# Reading a nanobody interface on hydroxyacylglutathione hydrolase

The surface this nanobody covers on hydroxyacylglutathione hydrolase, from Pseudomonadota, combines a loop bearing an exposed leucine, a helix lined with serines and an arginine, and neighboring loops with aromatic and charged side chains.

Target sequence: MQVFPLEIVVLPTLLDNYCYLLHDKLSGSTAVVDPGEAVAVEVALAKRQWKLTHILNTHHHPDHINGNLILKKNYNAILIGPKAEINRIPNLDITLVEGSTYNFAGHIVSILDTPGHTSGHISLYLADSQVLFTGDTLFSLGCGKMFEGTAAQFLDSLLKLSKLPDSTKIYCGHEYTSSNARFALSIDYNNAALKKRSKEVHELLAKNQPTVPSVLNLEKATNPFLRVKEPTIALALDRPGADPVEIFADLRKRKDNF

Starting nanobody: EVQLVESGGGLVQPGRSLTLSCAASGFIIIDAIMGWYRQAPGKQRELVAAISTFGTQYADSVKGRFTISRDNAKNSIYLQMNSLRPEDTALYYCALSKLPHDPDRLKYPDYWGQGTQVTVSS

Computed backbone of the complex, before any changes:
């Protein structure tokens, strides 16, 4: 059982992406989640005198995988990702499906299928560390665009994640929290927790600091896409009593047009 | 509605500097990707520089000479243009793209300013 010595580095990449370094001090093993570029990752590794051993991908989009080839070559790293996207993520060494586990240097990575943004999107849950890597499925105060799924499928993915322990820290794929807050407040305008979170987000960004990780309990209290069953959300959409899938679809459509 | 107002253009000699400004209203630029584009006579509009919360991007032709920056309190972006050359002569546009955006977000900005002329000539 390995818990707490896992070090997580929040690493900004590209214009608004996040990738994450996971480092086990005992073994010296380092994983990167969703490297959209190689250079920023290599700089961060060199600064810490770390060597990359693993690459973990949530989905196939270029801003999550474009560092894979160079990093795999330069470090002989093991490339791990969703089986459902094997044809879109070149050179996968290990493929994973719903319910799989992978042992990263004593830290168990549990796989959850979370389709909707892409059809093969996965989320990575490390229970002992109380962390979740959500890629582009769940953001702070929002969710990803629905490129390759249905509203029912995407909502099911979000509800699956919401059943994890409330203390779970959420590490998402993009710095969209301020933008998501603006939309969320246009819908759920009397939500005191949301107003408080929005203020915190603006203060963090004013100091050039990341808004990740978030916490699942906070997301359940503030994120409109996790609040589709709340009567206040249905009322704000002028859909009292509507089915949660209908509420989710309307929210996603409004956000896309916001 | 979103409005973008550029300023700071003018006539300058080669080798000199200019600073362009773009003031945004109707949208908070921290929620956007902001960019400078330019269009020389007879040419297509091209990206010069883009900026987001944590990143910048530059066209190869301006790297090392131009610097994009933002001031969130003034809801404005700037383009510091050093070592100007005659080929930098163009109409310079401020542009804004709302988040979230697809991976090619720089190709199709959501809003444009009216432009400010920069002329580099002896």
């Amino acid at each position: 059982m390995q818990v707490f010595p896992l070090e997580i580095v929040v690493l900004p990449t590209l214009l608004d992406n996040y990738c994450y370094l996971l480092h086990d001090k005992l073994s010296g093993s380092t994983a990167v989640v969703d490297p959209g570029e190689a250079v920023a990752v290599e700089v961060a590794l060199a600064k810490r005198q770390w060597k990359l051993t693993h690459i973990l991908n949530t989905h196939h989009h270029p801003d999550h995988i474009n560092g894979n080839l160079i990093l795999k070559k330069n470090y002989n790293a093991i490339l791990i990702g969703p089986k459902a996207e094997i044809n879109r993520i070149p050179n996968l060494d290990i493929t994973l499906v719903e319910g799989s586990t992978y042992n990263f240097a004593g830290h168990i990575v549990s796989i959850l299928d979370t389709p909707g943004h892409t059809s093969g999107h996965i989320s990575l849950y490390l229970a002992d560390s109380q962390v979740l890597f959500t890629g582009d499925t769940l953001f702070s105060l929002g969710c990803g665009k629905m490129f390759e799924g249905t509203a029912a499928q995407f909502l099911d993915s979000l509800l699956k994640l919401s059943k994890l322990p409330d203390s779970t820290k959420i590490y998402c794929g993009h710095e969209y929290t301020s933008s998501n807050a603006r939309f969320a407040l246009s819908i759920d305008y009397n939500n005191a927790a949301l107003k408080k979170r929005s203020k915190e987000v603006h203060e963090l960004l004013a100091k050039n600091q990341p808004t990740v990780p978030s916490v699942l309990n906070l997301e359940k209290a503030t994120n409109p896409f996790l609040r589709v069953k709340e009567p206040t959300i249905a009322l704000a959409l002028d859909r009292p009593g509507a089915d949660p899938v209908e509420i989710f679809a309307d929210l996603r459509k409004r956000k896309d047009n916001f | 509605e979103v409005q973008l107002v550029e300023s700071g253009g003018g006539l300058v000699q080669p080798g000199r500097s200019l600073t362009l400004s773009c003031a945004a209203s109707g949208f908070i630029i921290i929620d956007a990707i902001m960019g400078w584009y330019r269009q020389a006579p007879g040419k297509q509009r091209e990206l010069v520089a883009a900026i987001s919360t944590f990143g910048t991007q530059y066209a190869d032709s301006v790297k090392g000479r131009f610097t994009i920056s933002r001031d969130n309190a003034k809801n404005s972006i700037y383009l510091q243009m050093n070592s100007l050359r005659p080929e930098d002569t163009a109409l310079y546009y401020c542009a804004l793209s709302k988040l979230p955006h697809d991976p090619d977000r720089l190709k199709y900005p959501d809003y444009w300013g009216q432009g400010t002329q920069v002329t580099v000539s002896s």

All structures and binding effects here are computed predictions, not laboratory measurements. Numbering runs sequentially along each chain rather than by an antibody scheme. Each design makes its swaps in the baseline, the best nanobody so far, and residues belong to the nanobody unless marked as the target's.

## CDR1 and the target helix

Problem: Would the D31L design be a stronger or a weaker candidate for binding?

Solution: Far weaker, the prediction suggests. D31 hydrogen-bonds to target S178 and the backbone of target S179, and forms a salt bridge with target R182. A leucine side chain can do none of this, which probably explains the loss, though no reliable pose emerges to inspect.

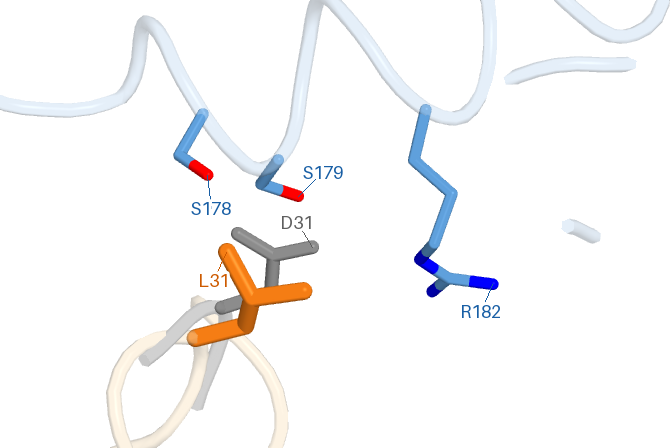
D31L beside target S178, S179 and R182, with the old side chain gray, the new one orange and target residues blue. Only one of the repeated predictions is pictured each time, with dashes for its possible hydrogen bonds; a bond that most other predictions lack is treated as absent in the text.

Problem: What does D31L/L99I do to binding?

Solution: Decline, predicted to be steep. In the baseline, L99 of CDR3 rests against target Y176. This design cannot be placed with confidence either, and since D31L alone does similar harm, it says little about L99I.

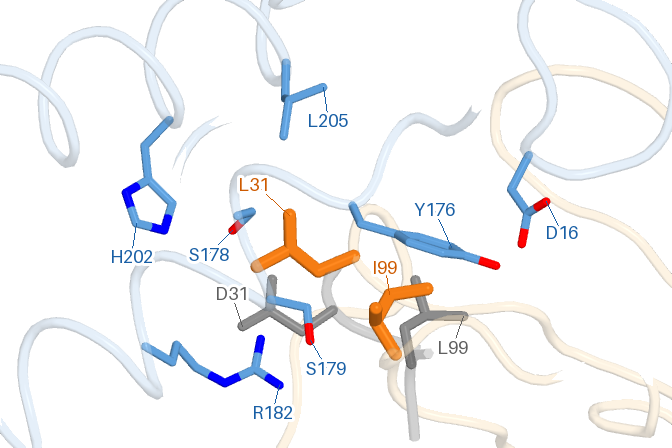
D31L/L99I with target Y176, S178, S179 and R182.

## CDR2 and the leucine loop

Problem: How does Q57F change affinity for the target?

Solution: It is predicted to leave it about unchanged. Glutamine and phenylalanine both merely graze target L15, so the ring apparently finds little to bury. The starting nanobody remains the baseline.

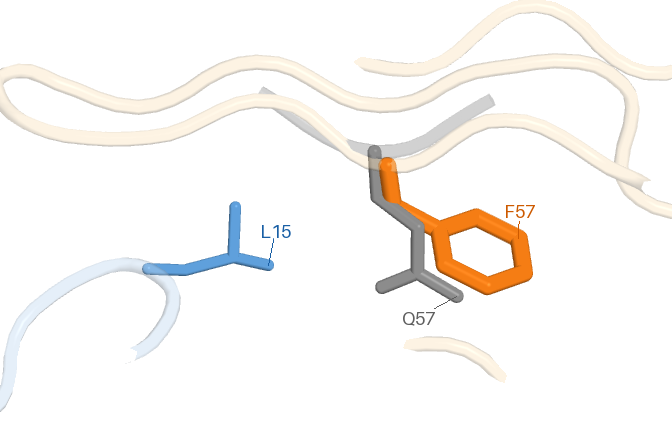
Q57F near target L15.

Problem: Is I30Q/G55Y/L99I a poorer binder than the baseline?

Solution: Yes, poorer as modelled. Q30 gains a faint contact with target S178, and Y55 lies against target L14 and L15, where glycine hardly reached. I99 still meets target Y176 but loses the backbone hydrogen bond to target S179. That loss may outweigh the added packing, although no swap is isolated.

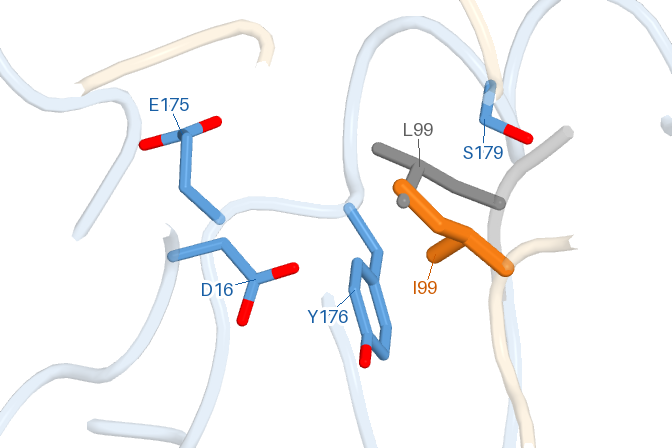
L99I with target D16, E175, Y176 and S179.

## CDR3 and the basic patch

Problem: Good or bad for binding: H101D?

Solution: Good, by a large predicted margin. H101 only brushes target K145 and Y176, whereas D101 packs against both and forms salt bridges with target R252 and K255. A carboxylate plausibly suits this cluster of positive charges. Nearby, P103 gains contact with target K145, while L99 loses its packing on target Y176. This design becomes the baseline.

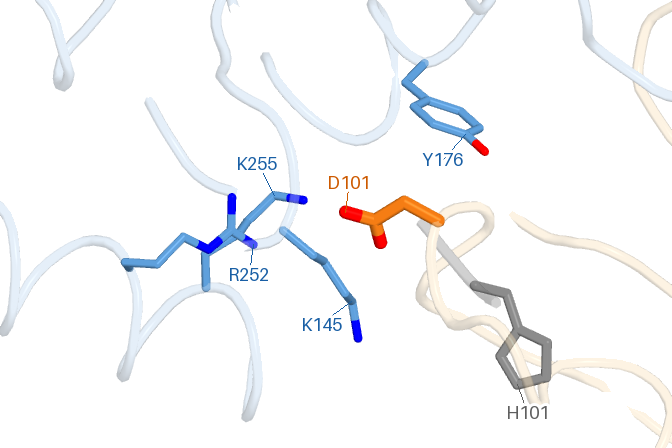
H101D among target K145, Y176, R252 and K255.

Problem: Would S52G/P100D make a stronger or a weaker candidate?

Solution: Stronger, by prediction, and the pose shifts. P100 lay against target Y176 and S179; D100 forms a salt bridge with target K145 and a backbone hydrogen bond to target Y176. G52 gives up serine's hydrogen bond to the backbone of target L15, but T53 and F54 now bond to that backbone through their own. Either the charge pair or the backbone pairing could be responsible. Both swaps carry forward.

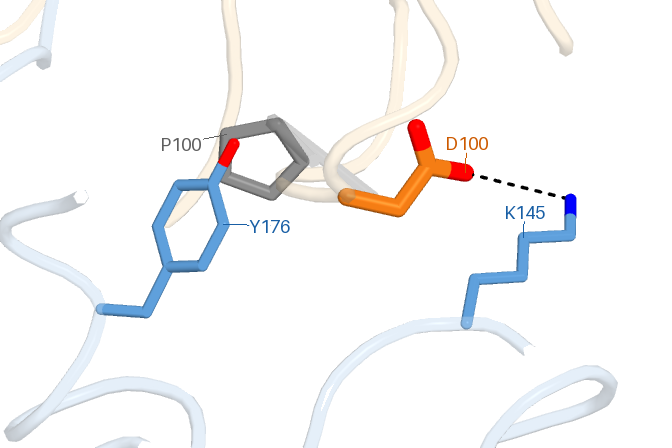
P100D with target K145 and Y176, the old binder laid onto the new pose.

## Across the three binding loops

Problem: What is the binding consequence of I28P?

Solution: None, as computed. Proline sits against target R182, which isoleucine only skims, but the extra contact brings no clear benefit. The baseline keeps I28.

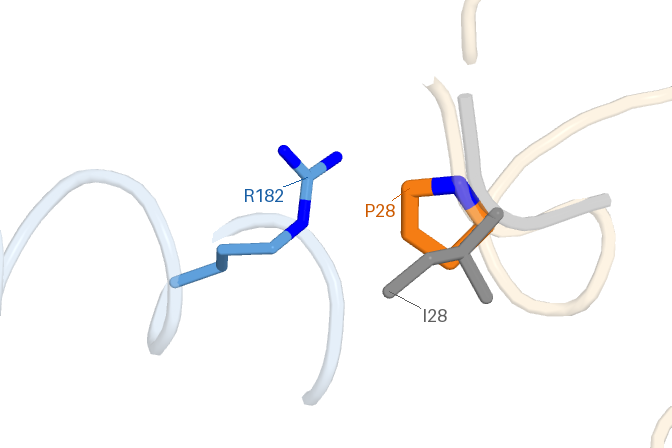
I28P beside target R182.

Problem: How does I28P/S97I/D101G change affinity?

Solution: It is expected to raise it. In the baseline's shifted pose, D101 hydrogen-bonds to target H117 but also lies close to target D136, a like charge. Glycine removes that likely repulsion and makes a backbone hydrogen bond to target Y176.

P28 again meets target R182, and neither S97 nor I97 holds a steady target contact. D101G is thus a tempting explanation, but it is not tested alone. All three swaps enter the baseline.

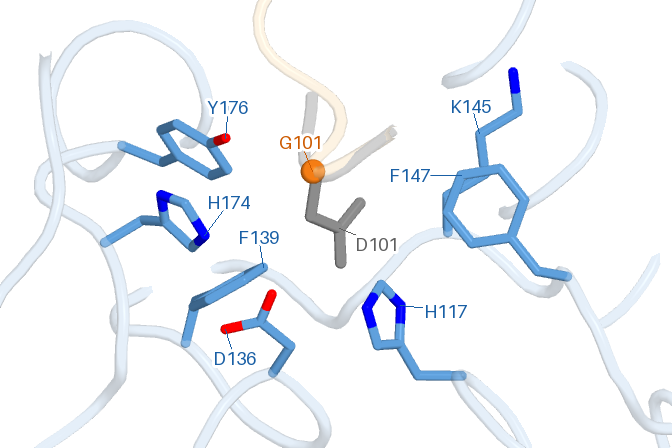
D101G with target H117, D136, K145 and Y176.

Problem: Is G52F/F54H/L99F a poorer binder than the baseline?

Solution: Yes, far poorer in the prediction. F52 adds packing on target L15 and D16, H54 keeps most of phenylalanine's contacts but not target E175, and F99 scarcely reaches target Y176. Three links vanish: T53 to target L15, D100 to target K145, and R105 to target Y176. New salt bridges elsewhere apparently fail to compensate. Added bulk may disturb the fit, but no single swap can be blamed.

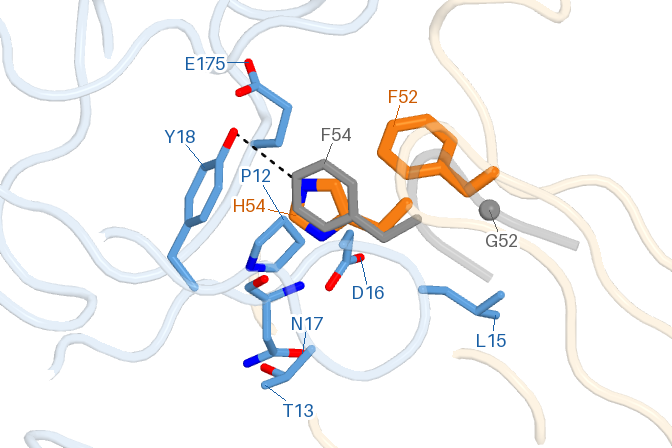
G52F/F54H with target P12, L15, D16, N17, Y18 and E175.

Problem: Good or bad for binding: D31T/L99F/D102W?

Solution: Bad, as modelled. F99 and W102 preserve contact with target Y176 and F147, respectively. T31 still touches target S179 but lacks aspartate's hydrogen bonds and its salt bridge to target R182. That echoes D31L, though the other swaps may contribute.

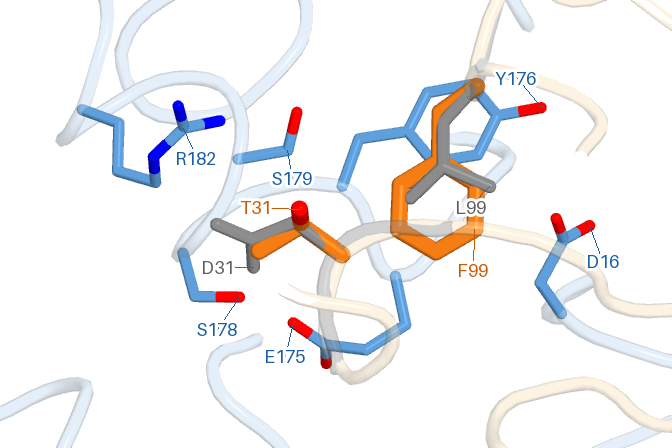
D31T/L99F with target Y176, S178, S179 and R182.

Problem: Would Q57E be a stronger or a weaker candidate?

Solution: Neither; it is predicted to be equivalent. Glutamate, like glutamine and phenylalanine, makes only glancing contact with target L15, suggesting a tolerant position. Q57 stays.

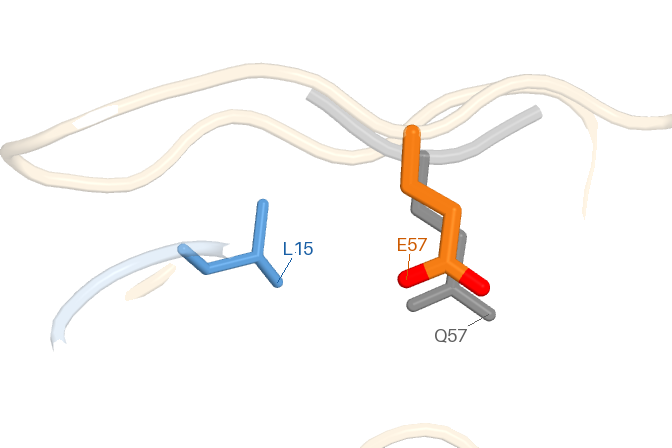
Q57E near target L15.

Problem: What does P28A/G101L do to binding?

Solution: Decline, the prediction says. A28 loses contact with target R182. L101 loses the backbone hydrogen bond to target Y176 and only brushes target K145 and F147. Since I28P alone made little difference, position 101 is the likelier cause, though this remains an inference.

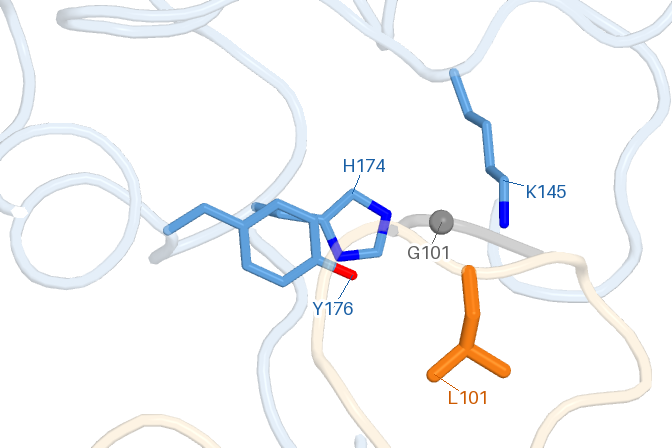
G101L with target K145, H174 and Y176.

## Further along CDR3

Problem: How does D102G change affinity?

Solution: Predicted affinity stays about level. G102 gives up most of aspartate's contact with target F147. Meanwhile D100 trades its salt bridge with target K145 for bridges to target R252 and K255, and L99 gains a backbone hydrogen bond to target Y176. Gains and losses may cancel, and the baseline stands.

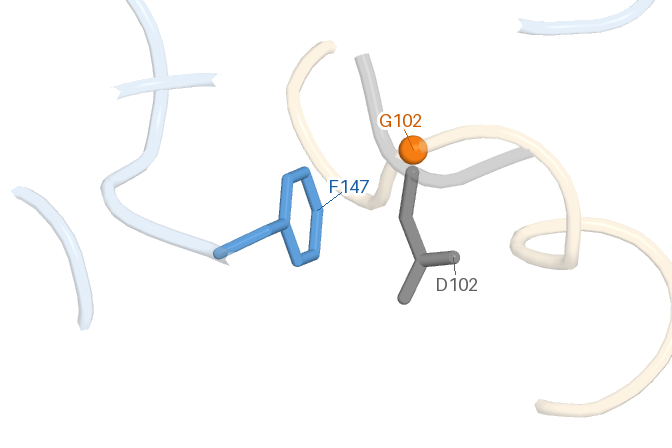
D102G beside target F147.

Problem: Is L106D a poorer binder than the baseline?

Solution: Yes, it is computed to be poorer. L106 packs against target L15, whereas D106 has no lasting target contact, and P103 also leaves target P62. A charged side chain is probably a poor partner for the target's nonpolar leucine.

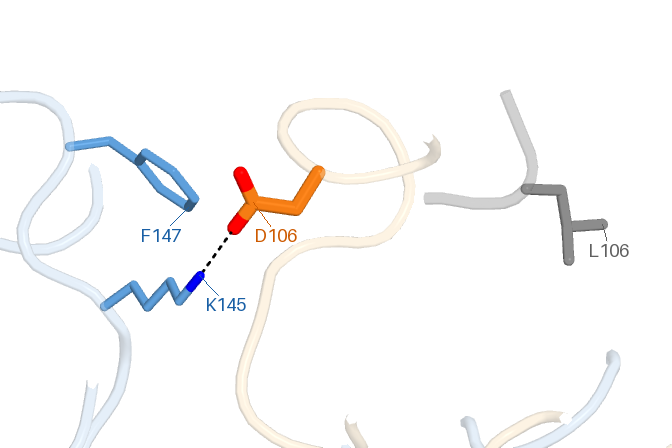
L106D with target K145 and F147, the old binder laid onto the new pose.

## The whole interface

The best design overall is I28P/S52G/S97I/P100D/H101G relative to the start. It is predicted to bind far better, with a confidently modelled interface.

Final sequence: EVQLVESGGGLVQPGRSLTLSCAASGFPIIDAIMGWYRQAPGKQRELVAAIGTFGTQYADSVKGRFTISRDNAKNSIYLQMNSLRPEDTALYYCALIKLDGDPDRLKYPDYWGQGTQVTVSS

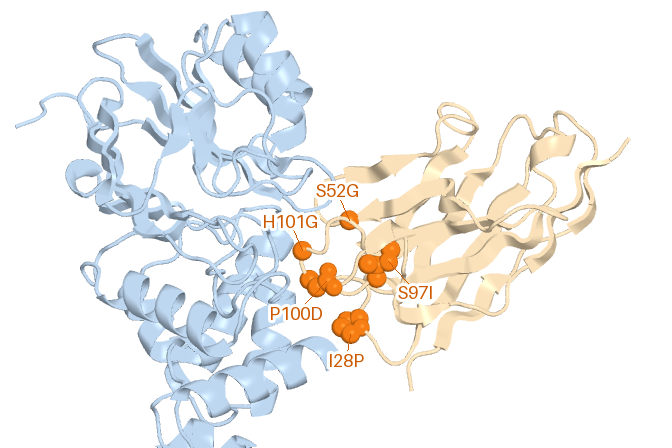
The final complex, with the target pale blue, the binder pale orange and side chains that differ from the start as orange spheres.

The predictions favor aspartate at 31, bonding to target S178, S179 and R182, and nonpolar side chains around target L15, supplied by I33, F54 and L106. Single swaps support D31 and L106 directly. Combined swaps suggest glycine at 52, with the CDR2 backbone paired to the target loop.

In CDR3, the favored arrangement has L99 against target Y176, an acid at 100 facing target K145, glycine at 101, and R105 bridging to target D16. Aspartate at 101 helps when it reaches basic residues, so judge charge in the current pose. Positions 57 and 102 appear more forgiving. The predictions discourage losing the acid at 31, putting an acid at 106 and, less certainly, adding bulk at 52, 99 or 101.